# Reading a nanobody interface on a cyanobacterial nucleotidyltransferase

The residue to notice first was a tryptophan. It sat in a loop of the target, a polymerase beta nucleotidyltransferase domain-containing protein from Synechococcales, and our starting nanobody met its broad ring with several side chains at once.

The target sequence: MGADAIRTVPERWTTPRPLDASPALGPGLNPASLEAGLRRLAGRDDVQALVVFGSRASGRAQHHSDLDLLVIARQADLPPERELPLWQELRTALGDVGVPVDLLVYGRQDAAKLAGSRWHVLGHAARSGRMLYVAE

The starting nanobody: QVQLVESGGGLVQPGGSLRLSCVDSRSIFRYYQSNWYRQAPGKERELVAALLTAEIAVYADSVKGRFTISRDNAKNTVYLQMRDLKPEDTAVYYCNLKATTPRGDSPWGQGTQVTVSS

A model of the two together, with the target as the first chain:
């Protein structure tokens, strides 16, 4: 086996894509607040990609549906002591968007290890998520 | 410590139904993927249903179409609705939560017995 169990990062998470700051994600969201929040996230040096998943990615969202958002961090593996502080920084930077937010934050290799799994939300996001932003 | 309590198991005839419940007093289901596993005697524990988000469920092929996982956040409860039960569904069923961070905890319940027998 290779020396490291490194997984190939999905191309969708590494192919640069300018921020879609005004995405059509269904009803209930505050558009100005969402745009401002997305710009704050994409402006960070430690963000590799922003992926919407769940009903707002599939076009089945209702007014009160959660915003399901995956942030892929540039760092390959997040140190344990960094996980919660980073989550809090990103949740704060996103701000109030009018609905509850389910925010997932993973390092690139942490996420890649799960991207093929049908039993994990990362696998669902990799297959069916809608890319809002991918950094250079 | 997180305490998960399963209930709703029992003895049922083939073709019957049961609804399993998993309760967590700390109201943390919103921040976790919810899983149901089962373990038959002499076999390894296997994943049978997972609720990846509030809206996305995945099932093992052996139970697809017969089992439904759901969550009621107001009651801090995850359910496994089992229909058309078969003798091969006999097992101890375990609730398991998986944190949405890579290194978060993954608590387990103590299990509830389901027996499908004539």
């Amino acid at each position: 086996m290779g020396a490291d169990a490194i997984r190939t990062v999905p191309e969708r998470w590494t192919t640069p894509r300018p921020l879609d700051a005004s995405p059509a994600l269904g009803p209930g969201l505050n558009p100005a607040s969402l745009e401002a929040g997305l710009r704050r996230l994409a402006g960070r040096d430690d963000v590799q990609a922003l992926v919407v998943f769940g009903s707002r990615a599939s076009g089945r969202a209702q007014h009160h549906s959660d915003l399901d958002l995956l942030v892929i961090a540039r760092q390959a593996d997040l140190p344990p002591e960094r996980e919660l502080p980073l989550w809090q920084e990103l949740r704060t930077a996103l701000g109030d968007v009018g609905v509850p937010v389910d925010l997932l934050v993973y390092g690139r290799q942490d996420a890649a290890k799960l991207a093929g799994s049908r039993w994990h939300v990362l696998g669902h996001a990799a297959r069916s998520g809608r890319m809002l932003y991918v950094a250079e | 410590q997180v305490q998960l309590v399963e209930s709703g198991g029992g003895l049922v005839q083939p073709g019957g139904s049961l609804r399993l419940s998993c309760v967590d007093s700390r109201s943390i289901f919103r921040y976790y993927q919810s899983n149901w596993y089962r373990q038959a005697p002499g076999k390894e524990r296997e994943l049978v249903a997972a609720l990846l988000t509030a809206e996305i469920a995945v099932y093992a092929d052996s139970v697809k179409g017969r089992f439904t996982i759901s969550r009621d956040n107001a009651k801090n409860t995850v359910y496994l609705q089992m229909r058309d039960l078969k003798p091969e569904d006999t097992a101890v069923y375990y609730c398991n939560l998986k944190a949405t961070t890579p290194r978060g905890d993954s608590p387990w319940g103590q299990g509830t017995q389901v027996t499908v027998s004539s």

Nobody measured binding here, and every structure and outcome came from computational prediction. Numbering ran sequentially along each chain, without an antibody numbering scheme.

That tryptophan was target W119, and binder L47, A50, V58 and A60 gathered around it. Nearby, the binder's CDR1 offered R30 to the target's acidic D66 and D102. CDR3 ran past target L104 and Y106 toward another acidic pair, E83 and D110. A script chose the mutations, and each candidate was built on and compared with the incumbent, the best design up to that point.

## The strand and the tryptophan loop

We began with T100Y in CDR3, and predicted binding hardly moved. The threonine had rested against target L104 and made a backbone hydrogen bond to Y106. Tyrosine kept both and also reached target V121, while binder E55 lost its hydrogen bond to the backbone of target S55. There was evidently room for a ring, but no net benefit, so the starting design stayed.

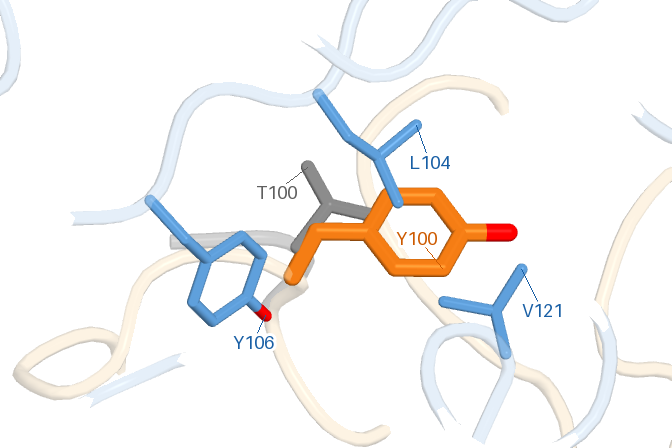
T100Y beside target L104, Y106 and V121, with the old side chain in gray, the new one in orange and target residues in blue. In every panel, a dashed line is a polar contact in that particular model; the text counts only contacts that most of the models share.

A50F, in CDR2, brought a large predicted loss. The alanine's methyl group had lain directly against target W119, and with phenylalanine there the complex could not be modelled with confidence. Two aromatic rings can stack well, but they need space, and I inferred that this spot had too little.

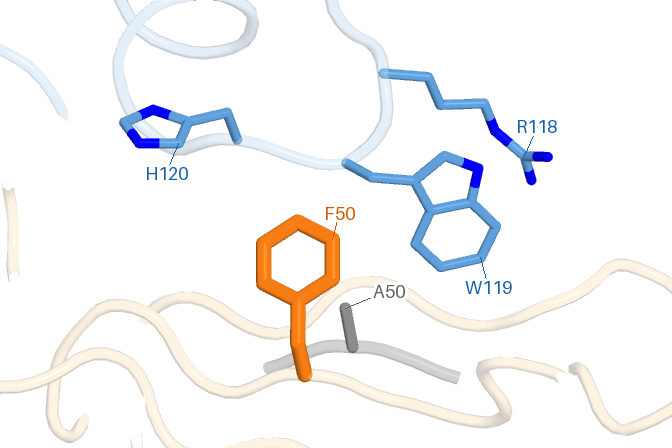
A50F with target R118, W119 and H120.

With Y32P in CDR1, the nanobody was predicted to bind better. The tyrosine had made no consistent contact, whereas proline settled against D102 and L104 on a target strand. CDR3 adjusted too: T100 formed a hydrogen bond between its backbone and that of target V105, and T101 met target W87. These changes came despite the loss of binder R30's salt bridge to D66 and of the contacts from binder I56 and K98 to target H124 and H120. A compact, rigid residue may have helped both loops sit against the strand. This candidate became the incumbent.

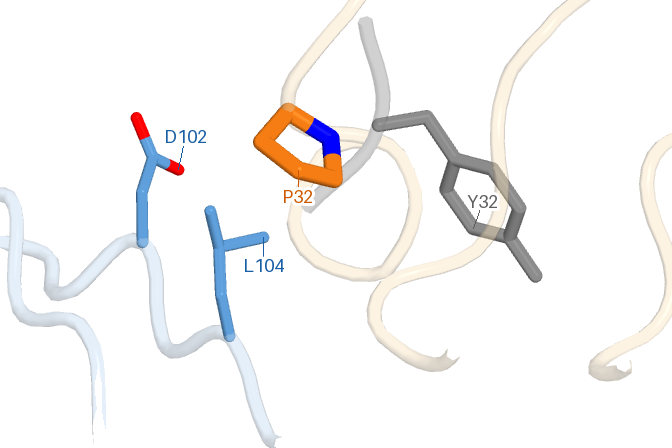
Y32P with target D102 and L104, the old binder superposed on the new pose.

## CDR3 and the helix beside the strand

T101P, in CDR3, was predicted to bind far worse. The threonine had hydrogen-bonded to target E83 and nestled against both E83 and W87, on a helix. Proline touched Y106 instead. Binder I56 regained H124, but P32 left the strand and the backbone bond from T100 to target V105 vanished. Proline has neither a hydroxyl nor a backbone NH, and it restricts the chain, any of which could have unsettled this loop. It was set aside.

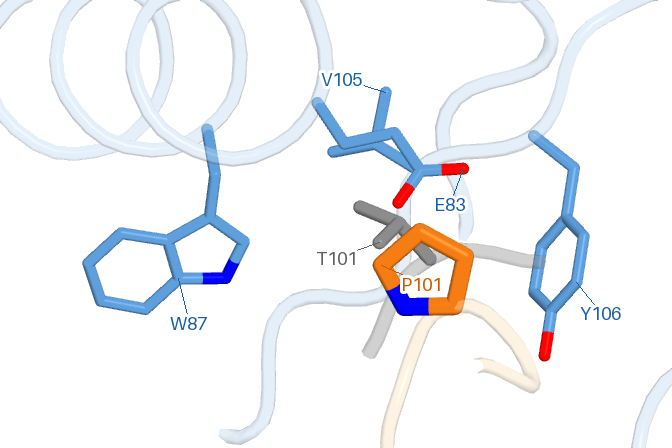
T101P among target E83, W87, V105 and Y106.

The pair I56V/T100V gave a predicted gain. In CDR2, position 56 only grazed target H124 with either side chain. At position 100, valine gave up threonine's hydrogen bond to target W87 for nonpolar contact with the ring, keeping L104 and the backbone bond to V105. Binder F29 also came to rest on target L84 and W87, and R30 recovered its salt bridge to D66.

Valine is shaped like threonine, with a methyl in place of the hydroxyl, so it plausibly suited these greasy neighbours. Neither mutation was tested alone, however, and the credit belonged to the pair. Both joined Y32P in the incumbent.

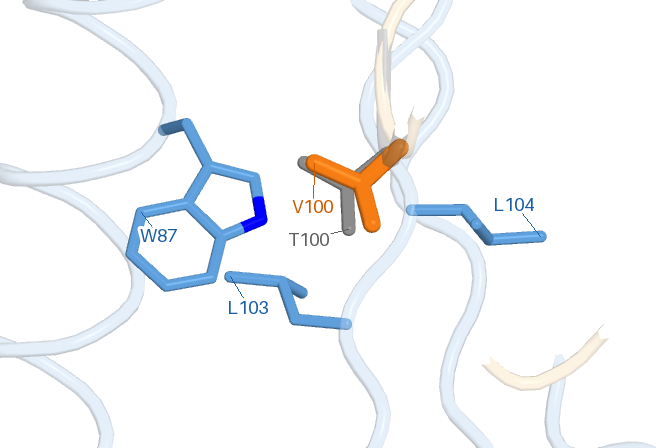
T100V with target W87, L103 and L104.

A large predicted loss followed from E55D/T101P. In CDR2, the glutamate had touched target S55, hydrogen-bonded to S58 and paired with R60, and the shorter aspartate kept only the salt bridge. Proline again lacked the hydrogen bond to target E83. Although binder P102 picked up L84, F29 came away from L84 and W87. Its earlier showing made proline the likelier culprit, but this candidate could not separate the two mutations.

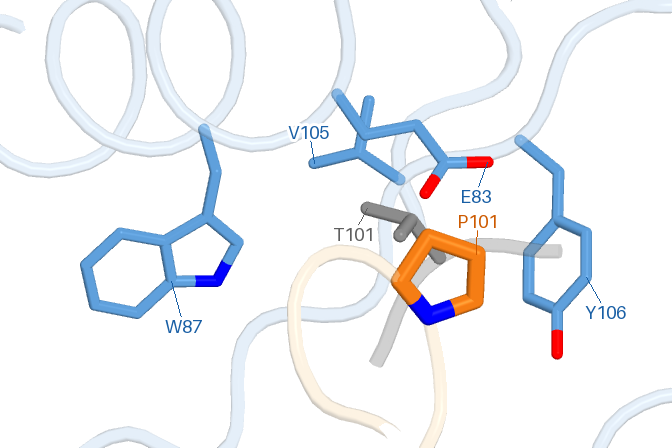
T101P with target E83, W87, V105 and Y106.

F29Y/T101P was also predicted to bind worse, though by less. In CDR1, phenylalanine had covered target L84 and W87, while tyrosine found no lasting partner. Proline at 101 kept W87 but lost E83, and binder P102 moved against L84 and W87. Binder R30 and P32 shed contacts as well. Since F29 had also left that patch in the previous candidate, I could not simply blame the added hydroxyl. The incumbent held.

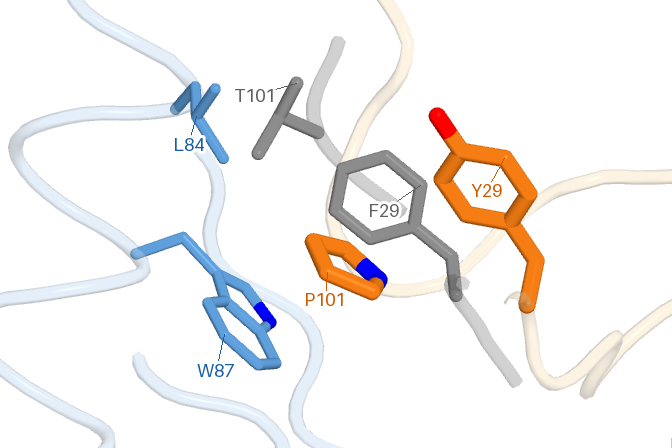
F29Y/T101P near target L84 and W87, with the old binder overlaid on the new pose.

## The histidine and the polar rim

For L52Y/T101S, the predicted loss was large. Binder L52 in CDR2 had fitted against target H120 and V121, and T101 against E83 and W87. Afterwards there was no reliable model of the complex from which to read contacts. Tyrosine may have crowded the loop, or serine may have missed threonine's methyl group, and the result did not say which.

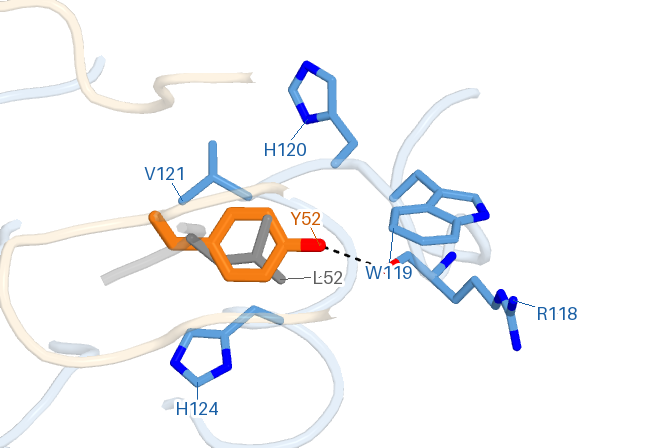
L52Y with target R118, W119, H120, V121 and H124.

E55D/K98I came out about level with the incumbent in predicted binding. The aspartate merely brushed target S55 and R60, giving up glutamate's hydrogen bond and salt bridge. In CDR3, isoleucine leaned on target H120, as lysine by then did again. Binder V100 added target L103, while R30 and P32 lost some contacts. Either these changes mattered little or they cancelled, and neither mutation was kept.

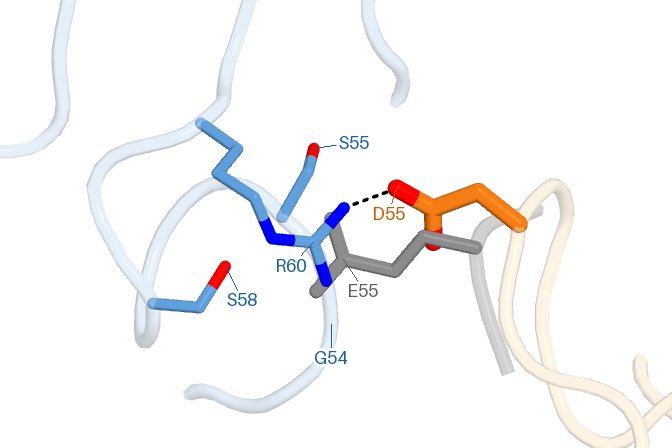
E55D beside target G54, S55, S58 and R60.

T101P alone, now on the incumbent carrying V100, again produced a large predicted loss. The hydrogen bond to target E83 disappeared, and proline scarcely reached W87. The effect spread to CDR1, where F29 lost target L84 and P32 lost F53 and D102. Proline was thus sufficient for a loss of this size, which suggested that T101 helped position more than its own loop.

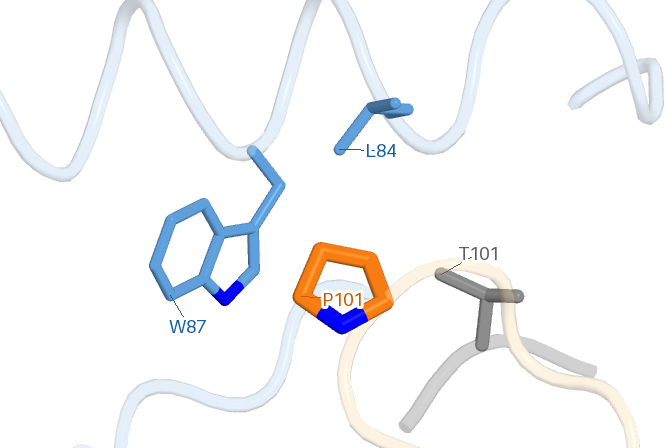
T101P near target L84 and W87, with the old binder superposed on the new pose.

K98Q yielded a predicted gain. Lysine and glutamine both lay against target H120, and the one addition was between binder T101 and target V105. The contacts explained little here. Removing a positive charge beside a histidine might have helped, but uncharged isoleucine had brought no gain in company with E55D, so glutamine's shape or polarity may have mattered too. Q98 was carried into the new incumbent.

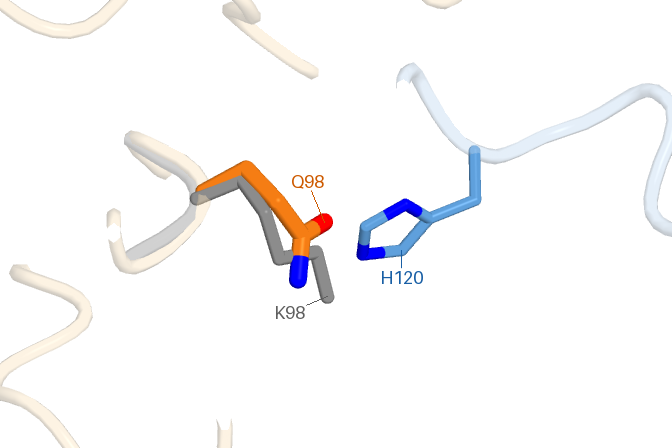
K98Q next to target H120.

P102A, further along CDR3, made no appreciable difference to predicted binding. Proline had touched target E83, Y106 and D110, and alanine retained Y106 and D110. Apparently neither the rigid ring nor its contact with E83 was essential. The incumbent kept its proline.

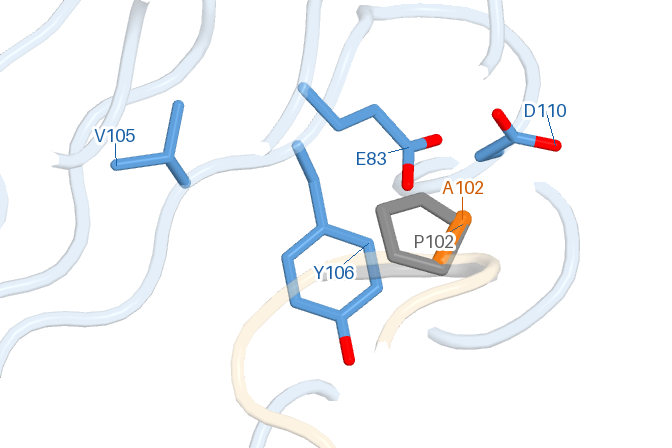
P102A with target E83, V105, Y106 and D110.

Tested by itself, E55D left the prediction essentially unchanged. Aspartate maintained the salt bridge to target R60 but lost the contact with S55 and the hydrogen bond to S58. Those interactions seemed to be worth little, perhaps because water competes well for polar groups at an interface's edge. This also pointed back to proline as the cause of the E55D/T101P loss. Glutamate stayed.

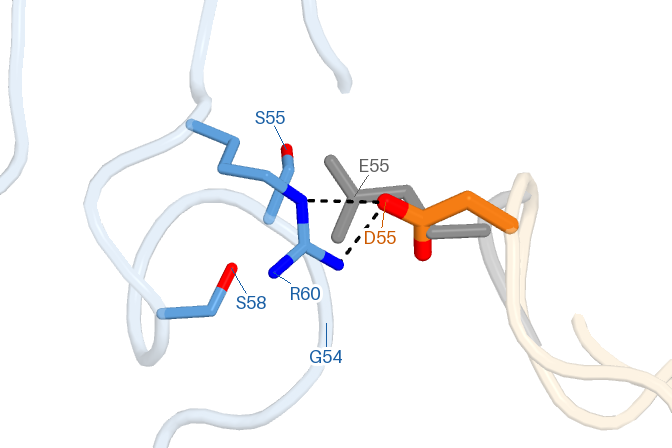
E55D with target G54, S55, S58 and R60.

## CDR1 and its neighbours across the site

P32R/L52A was predicted to bind much worse. Binder P32 had sat against target F53, D102 and L104, whereas arginine formed a salt bridge with E83. Position 52 traded H120 for V121, and the whole pose shifted. Binder Y31 replaced F29 on target L84 and W87, Q33 made a backbone hydrogen bond to Y106, and R30 lost D66. Whichever mutation drove the shift, the new salt bridge did not make up for the old fit.

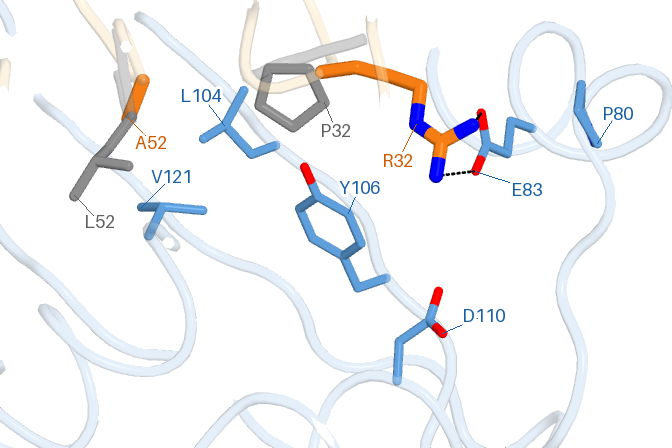
P32R/L52A with target P80, E83, L104, Y106, D110 and V121, the old binder overlaid on the new pose.

Q33L, in CDR1, carried a large predicted loss too. Glutamine had hydrogen-bonded to the backbone of target W119 and V121. Leucine, similar in size, still touched V121 but had no polar group to make those bonds. Binder V56 gained H124, while R30 lost its close fit against target P100 and D102, and P32 lost F53. I took the amide to be an anchor that nonpolar contact could not replace.

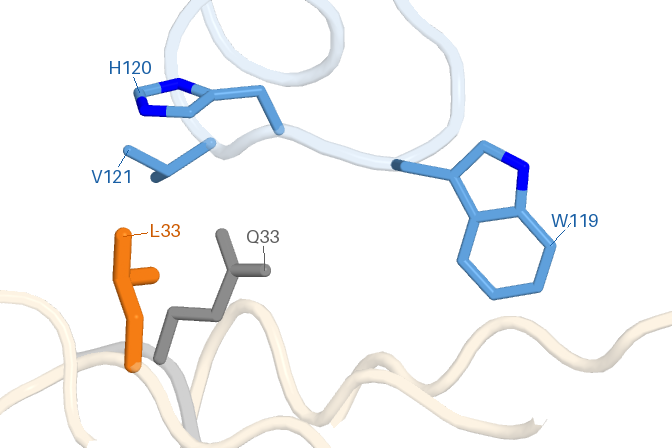
Q33L against target W119, H120 and V121.

Y59N/A99L was predicted to bind far worse than the incumbent. In CDR2, tyrosine had only skimmed target R118 and W119, and asparagine added a backbone hydrogen bond to R118. In CDR3, alanine had been in faint contact with target Y106, and leucine engaged nothing consistently. Further off, binder F29 lost L84 and R30 loosened from P100 and D102. The local contacts did not explain so large a loss, and neither mutation could be singled out.

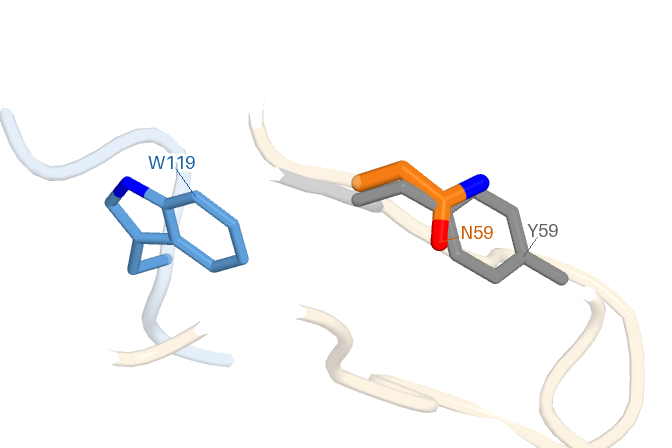
Y59N near target W119.

## The whole interface

The best design carried Y32P/I56V/K98Q/T100V. It was predicted to bind far better than the starting nanobody, and its interface was modelled with confidence.

Its sequence: QVQLVESGGGLVQPGGSLRLSCVDSRSIFRYPQSNWYRQAPGKERELVAALLTAEVAVYADSVKGRFTISRDNAKNTVYLQMRDLKPEDTAVYYCNLQAVTPRGDSPWGQGTQVTVSS

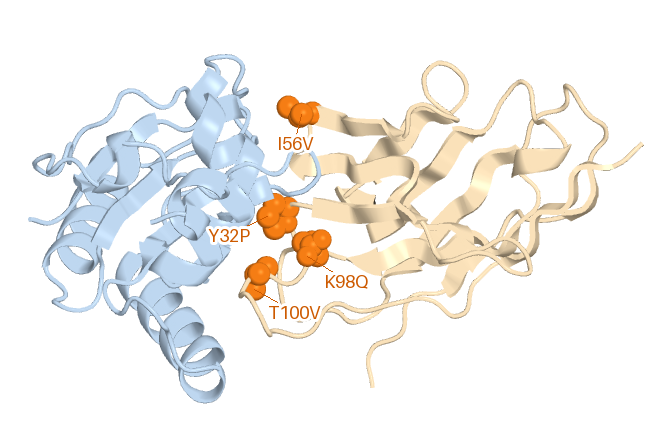
The final complex, with the target in pale blue, the binder in pale orange and the side chains that differ from the start as orange spheres.

So what did this target want? Around its W119 loop, the predictions favored a small side chain at binder position 50, flanked by L47 and V58, and an amide at 33 to bond with the target backbone. Beside target H120, they favored glutamine over lysine at 98. Along the strand and neighbouring helix, they favored compact proline at 32 and threonine at 101, within reach of target E83 and W87. Valine at 100, supported only together with V56, and phenylalanine at 29 completed that nonpolar patch.

Binder R30 paired with target D66 and D102, and R103 with E83 and D110, though neither arginine was ever mutated. Position 55 tolerated either acid, and 102 tolerated alanine. The predictions argued against a bulky ring at 50, leucine at 33 and proline at 101, and they urged caution with the paired changes involving 52, 59 and 99. Overall, they favored close-fitting side chains that preserved the hydrogen bonds to the tryptophan loop, the strand and E83.